# Shaping a minibinder against SycN

SycN is a type III secretion chaperone, here from Ramlibacter rhizophilus, and the sequence used may be just one domain of it.

Target: MVGEEWLRRLGAELGGAALVPNAEGLCALTFEGVAITLNLHPHAGALTLRSVVGGLPEEGFEALALQLLAASLGPQGLAMDARGVVYLTRHLSGAASRQHPWHEVFTRFARQAAAWQRRLPQPWEH

The starting binder is an 87-residue miniprotein with three helices.

Starting design: SYEELIKELEEIIKENQPDNPFASAILKFFIRRIEKKLERIEKRLEEKSKSKSEEEEEKEELEEKLEYLKRFLEILKKALEIEEAEQ

Folding the sequences together gives this model.
């Protein structure tokens, strides 16, 4: 019950999209032009956002590695898999909200993801 | 410059939050990637030595990059040793 109400409220705050998670609790949406995968935890009122932002560069890796390392070790939520696919992730807890808590969080996340997408190569597009 | 990048790396490691449970895995990931890059650069330098390349500037650039990456790797390995000792 709490989980269903939470999902409806989240969807309404994101512009009325129906959020229908699959069997693993995952769903996807596009927010401000950025594809975002959601892992939903309705019992806790929490969610994890994930967006593919690119691959590791072949050129300029030395300098960009510092920015990637800082983002991975710090609170920015950058992660990489064994294939060199780079993700932006954010874990968000549910809380009593003030004006625009989820919409602002998604807006900031999408803009941060887009910024990384512009800096990193997109090897699947070439 | 590479000297500025090394200073920045040292600051990043020094300011790393001590409660990051993934720090060891992140350091190992970067160490592996840098080691692969070093192997490629060392191979290119060996090839240029054998061919008597006239592009001395390119060789110097590769040697500078090699020195930078070796220092980068040394710093990461020391940081990893510290992280693993704390666990």
């Amino acid at each position: 019950m709490v989980g269903e109400e939470w999902l409806r409220r989240l969807g309404a705050e994101l512009g009325g999209a129906a959020l229908v998670p699959n069997a693993e609790g995952l769903c996807a949406l596009t927010f401000e032009g950025v594809a975002i995968t959601l892992n939903l935890h309705p019992h806790a009122g929490a969610l994890t956002l994930r967006s593919v932002v690119g691959g590791l560069p072949e050129e300029g890796f030395e300098a960009l590695a510092l920015q990637l390392l800082a983002a991975s070790l710090g609170p920015q939520g950058l992660a990489m898999d064994a294939r060199g696919v780079v993700y932006l992730t954010r874990h968000l807890s549910g809380a009593a909200s003030r004006q625009h808590p989820w919409h602002e969080v998604f807006t900031r996340f999408a803009r941060q993801a887009a910024a990384w997408q512009r800096r990193l190569p997109q090897p699947w597009e070439h | 410059s590479y000297e500025e990048l090394i200073k920045e790396l040292e600051e990043i490691i020094k300011e790393n939050q001590p409660d990051n449970p993934f720090a060891s895995a992140i350091l190992k990931f970067f160490i592996r990637r840098i080691e692969k890059k070093l192997e490629r650069i060392e191979k290119r330098l060996e090839e240029k030595s054998k061919s008597k390349s006239e592009e001395e500037e390119e060789k110097e650039e590769l040697e500078e990059k090699l020195e930078y990456l070796k220092r980068f790797l040394e710093i990461l390995k020391k940081a990893l040793e510290i992280e693993e000792a704390e666990q």

The site centers on a target helix bearing Phe61, Ala65, Leu66, Leu68, Leu69 and Leu73. Beside it lie a strand carrying Met80 and an acidic corner formed by Glu58, Glu59 and Glu62. All structures and effects on binding here are computed, not measured. Substitutions are always in the binder, and each design is built from and compared with the current lead.

## 1. F72V

My read on F72V is a probable loss in predicted affinity. In the starting design, Phe72 on helix 3 rests against target Ala65 and Leu66. Valine may be too short to reach them, and the variant has no reliable pose.

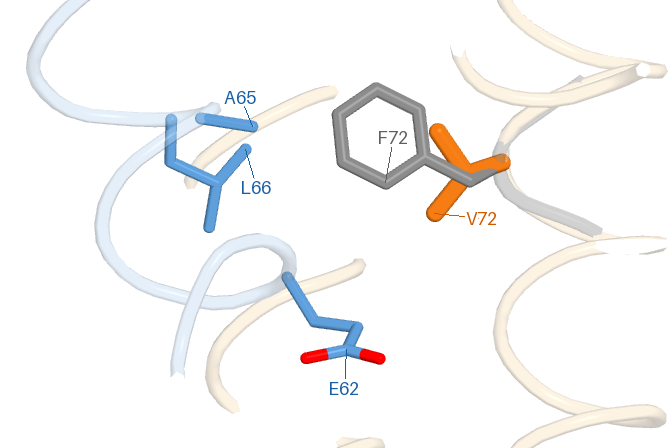
F72V overlaid on the earlier pose near target Glu62, Ala65 and Leu66, with the old side chain gray, the new one orange and target residues blue. The close-ups each come from a single predicted structure, whose polar contacts are dashed; the text counts only contacts that most of the models share.

## 2. I12V, N20Y, I34L, Y68F

This set likely disfavors complex formation. Binder Ile12 sits against target Leu66 and Ala70, and Ile34 grazes Phe61. Binder Asn20 and Tyr68 hydrogen-bond to the backbone of target Leu73 and Glu62, respectively. Trimming Ile12 or removing Tyr68's hydroxyl could hurt, but the pose is too uncertain to say.

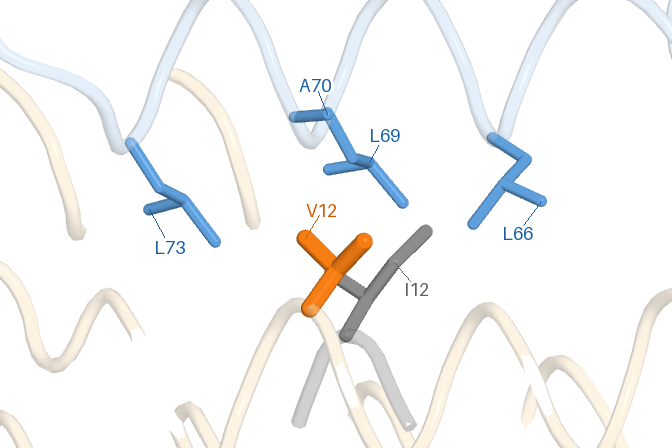
I12V near target Leu66, Leu69, Ala70 and Leu73.

## 3. L76F

In terms of predicted binding, L76F is a step backward. Leu76 on helix 3 only brushes target Leu69, and the variant cannot be placed confidently. The ring may crowd the binder's core, though the contacts don't settle it.

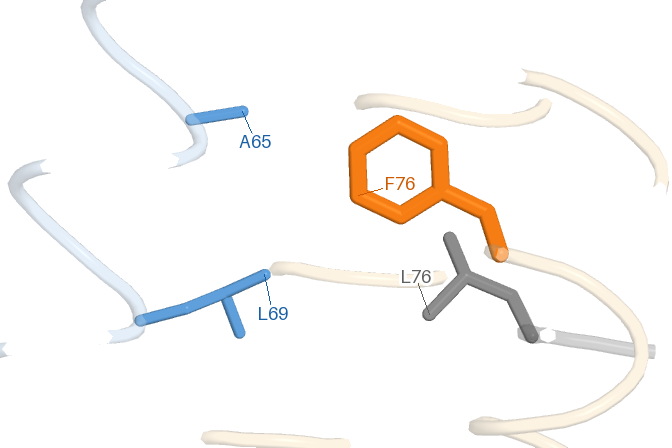
L76F near target Ala65 and Leu69.

## 4. L5W, F29Y, Y68F, L69V

With these substitutions, the complex is expected to be less stable. Binder Leu5 touches target Leu66, Phe29 lies against Leu56 and Met80, and binder Tyr68 and Leu69 both meet Glu62. No clear pose emerges. Y68F has now appeared in two weaker designs, but never alone.

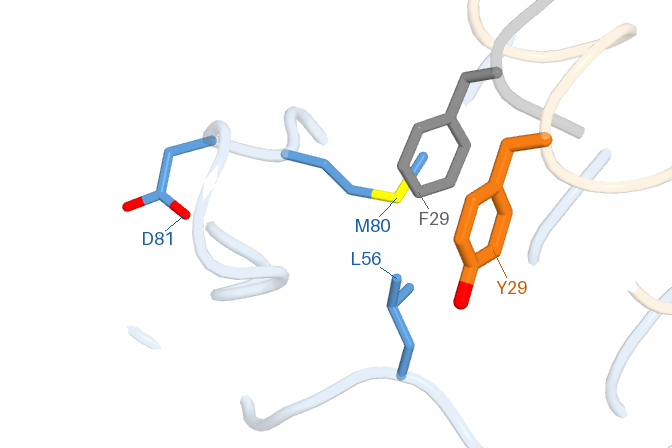
F29Y near target Leu56, Met80 and Asp81.

## 5. Q17G

Q17G probably costs affinity, by the prediction. Gln17, in the loop after helix 1, has no lasting target contact to explain this. Glycine may loosen the loop, and the variant's pose is uncertain. The starting design remains the current lead.

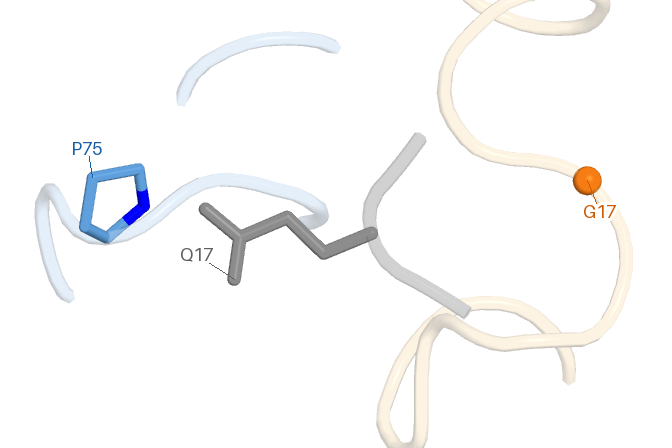
Q17G overlaid on the earlier pose near target Pro75.

## 6. I26L

I26L is predicted to favor complex formation strongly. Ile26 on helix 2 lay against target Ser72 and Leu73. The pose now shifts, and Leu26 nestles among target Ala65, Leu68, Leu69 and Met80, taking over the two leucines from binder Phe30. Binder Ile12 gains target Leu69, Pro18 reaches Leu73, and Asn20 moves its hydrogen bond to the backbone of Ser72.

Leucine branches farther from the backbone than isoleucine, which plausibly suits both the helix and this nonpolar patch. I26L is carried forward.

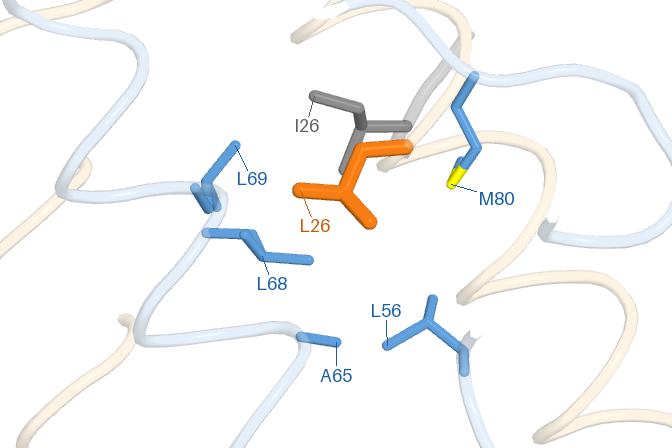
I26L with the old binder overlaid on the new pose, near target Leu56, Ala65, Leu68, Leu69 and Met80.

## 7. E8I, F22Q, A23I, R33N

For modelled binding, this set is a long step backward, leaving no dependable pose. In the current lead, Phe22 on helix 2 covers target Leu68, Ser72, Leu78, Ala79, Met80 and Val86, a largely greasy surface ill suited to glutamine. Binder Arg33 forms a salt bridge with target Glu58, which asparagine cannot. Binder Glu8 touches target Leu66 and Ala23 skims Leu69 and Ser72, so blame cannot be assigned.

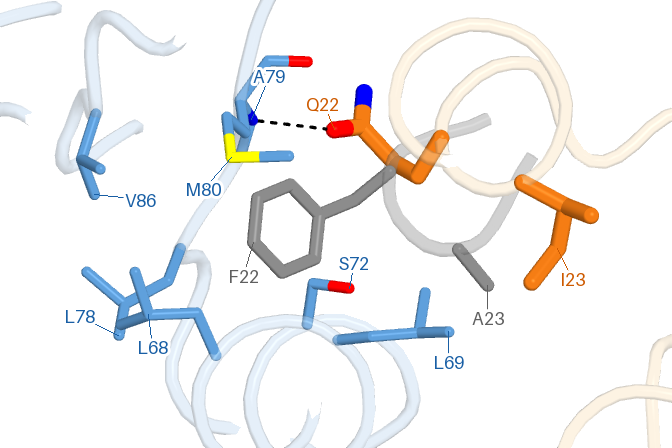
F22Q and A23I near target Leu68, Leu69, Ser72, Leu78, Ala79, Met80 and Val86.

## 8. L5M, E8Q, N16I, K37Q

With these substitutions, the complex should be about as stable as before. Binder Met5 keeps leucine's contacts and Ile16 stays on target Leu73, while Gln8 eases away from Leu66. Gln37 gives up lysine's salt bridges to target Glu59 and Glu62, but binder Glu15 gains Leu73. Gains and losses may cancel, and the set is not kept.

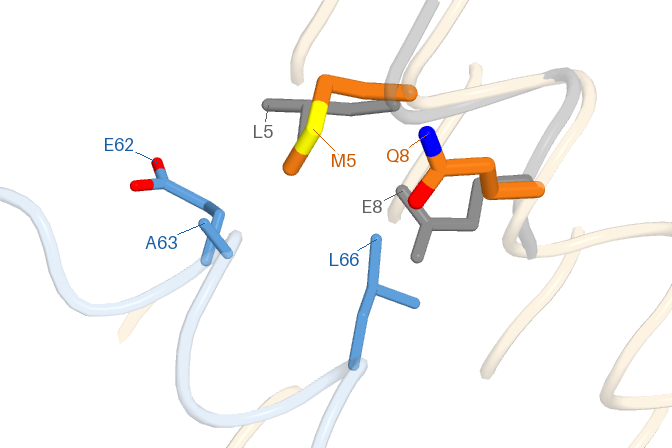
L5M and E8Q near target Glu62, Ala63 and Leu66.

## 9. L5F, N16T, F22M, L69M

My read here is a large drop in predicted affinity. Binder Phe5 loses target Ala63, Thr16 stays on Leu73, and Met69 picks up Glu62. Most strikingly, Met22 holds none of Phe22's contacts. That hints that a hydrophobic chain cannot replace the broad ring, though F22M is not tested alone.

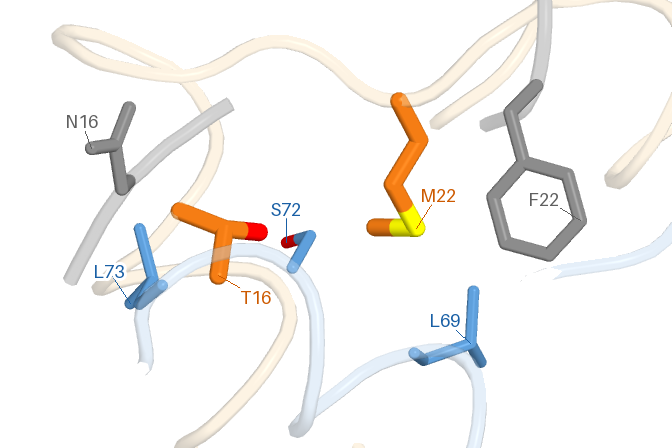
F22M and N16T with the old binder overlaid on the new pose, near target Leu69, Ser72 and Leu73.

## 10. E61R

E61R likely disfavors complex formation, and by a wide margin. Glu61 on helix 3 makes no consistent target contact, and the variant has no trustworthy pose. Reversing the charge might upset the binder's own helices, but the contacts offer no explanation.

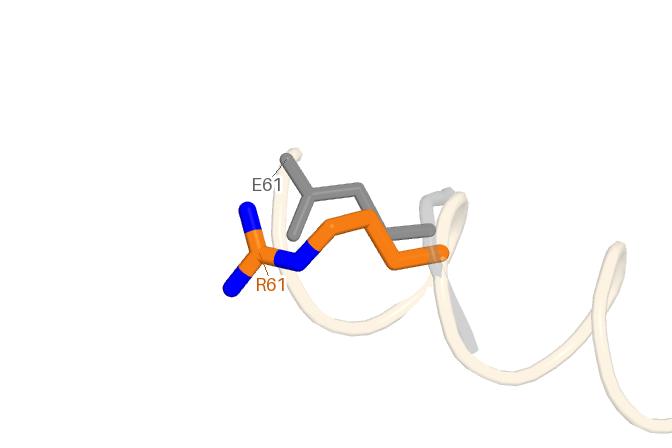
E61R, with no target residue close enough to draw.

## 11. L5M

On its own, L5M is a setback for predicted binding. Met5 on helix 1 keeps target Glu62 and Leu66 but loses Ala63, and binder Pro18 leaves Leu73. Flexible methionine may sit less snugly than leucine, a cost the other substitutions in design 8 perhaps offset.

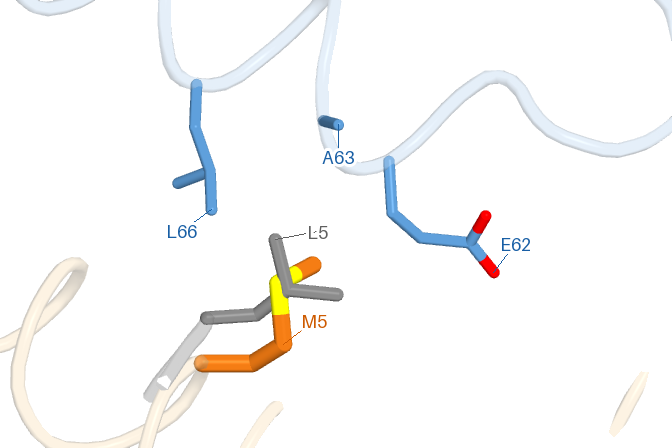
L5M near target Glu62, Ala63 and Leu66.

## 12. E8Q, N16I, K65R, F72W

Once the binder acquires these substitutions, the complex is expected to be more stable. Binder Phe72 only grazed target Glu62 and Leu66 in the shifted pose, whereas Trp72 spreads across Phe61, Glu62, Ala65 and Leu66. Arg65 forms a salt bridge with target Glu62, where lysine had no stable partner. Gln8 and Ile16 stay on target Leu66 and Leu73, respectively.

The larger ring and the charge pair are plausible contributors, but neither is isolated. All four substitutions join the current lead.

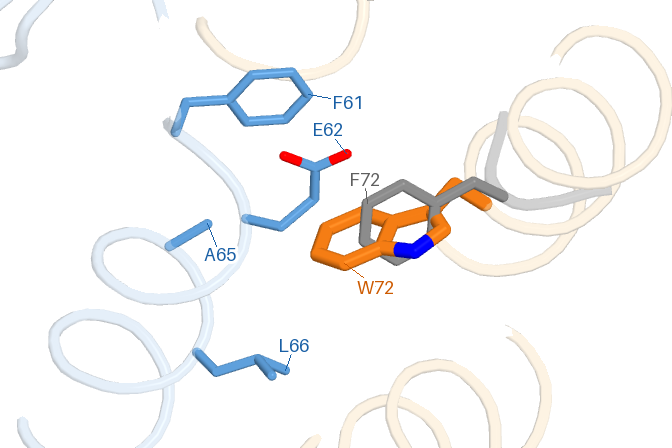
F72W near target Phe61, Glu62, Ala65 and Leu66.

## 13. F30L

F30L probably brings a gain in predicted affinity. Leu30 on helix 2 keeps target Phe61 and Ala65 while releasing Leu56. Meanwhile binder Phe22 regains target Leu68, Phe29 reaches Arg83, and Arg33 forms a salt bridge with Glu58. The smaller side chain may let the whole helix settle better. F30L is carried forward.

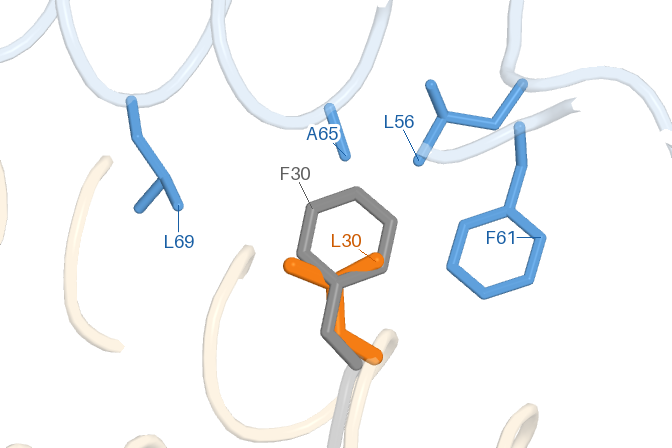
F30L near target Leu56, Phe61, Ala65 and Leu69.

## 14. K37L

K37L likely leaves complex formation about unchanged. Leu37 on helix 2 still touches target Phe61 but loses lysine's salt bridge to Glu59 and its hydrogen bond to the Glu58 backbone. Binder Arg33 also loses its bridge to Glu58, while Arg65 picks up Glu59, perhaps compensating. Lys37 stays.

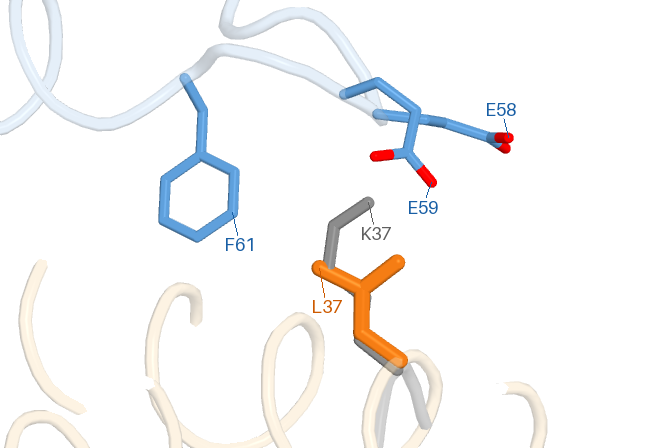
K37L near target Glu58, Glu59 and Phe61.

## 15. L9Y

In terms of predicted binding, L9Y falls behind the current lead. Leu9 on helix 1 leans on target Leu66. Tyrosine adds Leu69 and hydrogen bonds to the backbone of Glu62 and Leu66. However, binder Ile34 loses target Phe61, Lys37 loses its bond to Glu58, and Tyr68 leaves Glu62. The bulky ring may gain its contacts at the expense of the overall fit, and it is not kept.

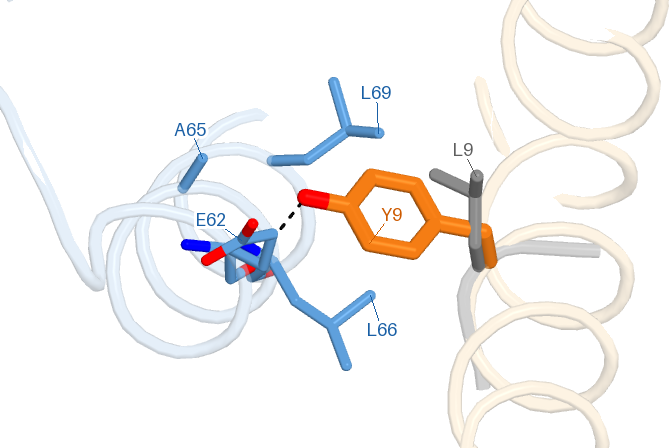
L9Y near target Glu62, Ala65, Leu66 and Leu69.

## 16. L9E, A23I, L26N, R32Q

With this set, the complex is predicted to be far less stable, and no convincing pose remains. Glu9 and Asn26 replace leucines that faced target Leu66 and the Leu68, Leu69 and Met80 patch, where burying polar groups would be costly. Binder Arg32 had hydrogen-bonded to the backbone of target Ala82, and Ala23 had little contact beyond a brush with Ser72. The individual effects cannot be separated.

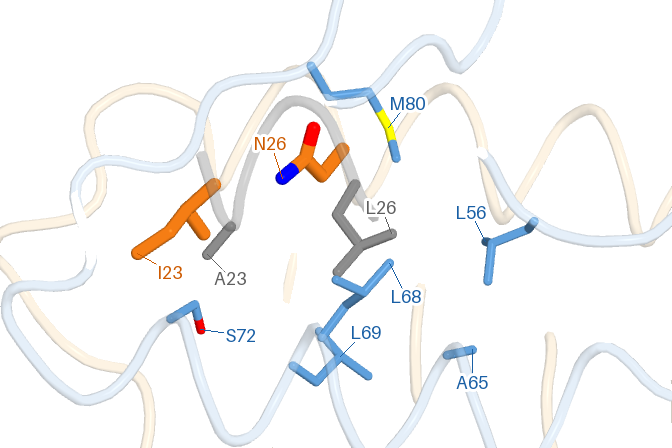
L26N and A23I overlaid on the earlier pose near target Leu56, Ala65, Leu68, Leu69, Ser72 and Met80.

## What SycN wants from a binder

The best design is design 13, carrying E8Q, N16I, I26L, F30L, K65R and F72W. Its modelled interface is confident, and its predicted binding is far better than the start's.

Final design: SYEELIKQLEEIIKEIQPDNPFASALLKFLIRRIEKKLERIEKRLEEKSKSKSEEEEEKEELEERLEYLKRWLEILKKALEIEEAEQ

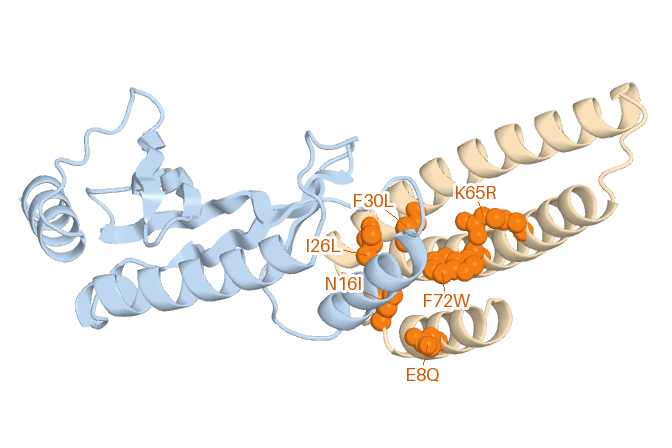
The final complex, with the target pale blue, the binder pale orange and side chains that differ from the start as orange spheres.

The predictions favor a hydrophobic face on binder helix 2. The clearest evidence is for Leu26, against target Leu68, Leu69 and Met80, and Leu30, against Phe61 and Ala65. Aromatic Phe22 and Phe29 extend that face around target Met80. Binder Leu5, Leu9 and Ile12 cover target Leu66, Ile16 meets Leu73, and a large ring at position 72 appears to suit Ala65 and Leu66.

At the acidic corner, binder Arg33 and Arg40 pair with target Glu58, and Arg65 with Glu62, though the charge at position 37 seems dispensable.

The predictions discourage shrinking position 72 to valine, methionine at 5, and extra bulk at 9 or 76. Less certainly, they warn against polar residues at 9, 22 and 26. Positions without steady target contacts also deserve care, since both Q17G and E61R weaken predicted binding.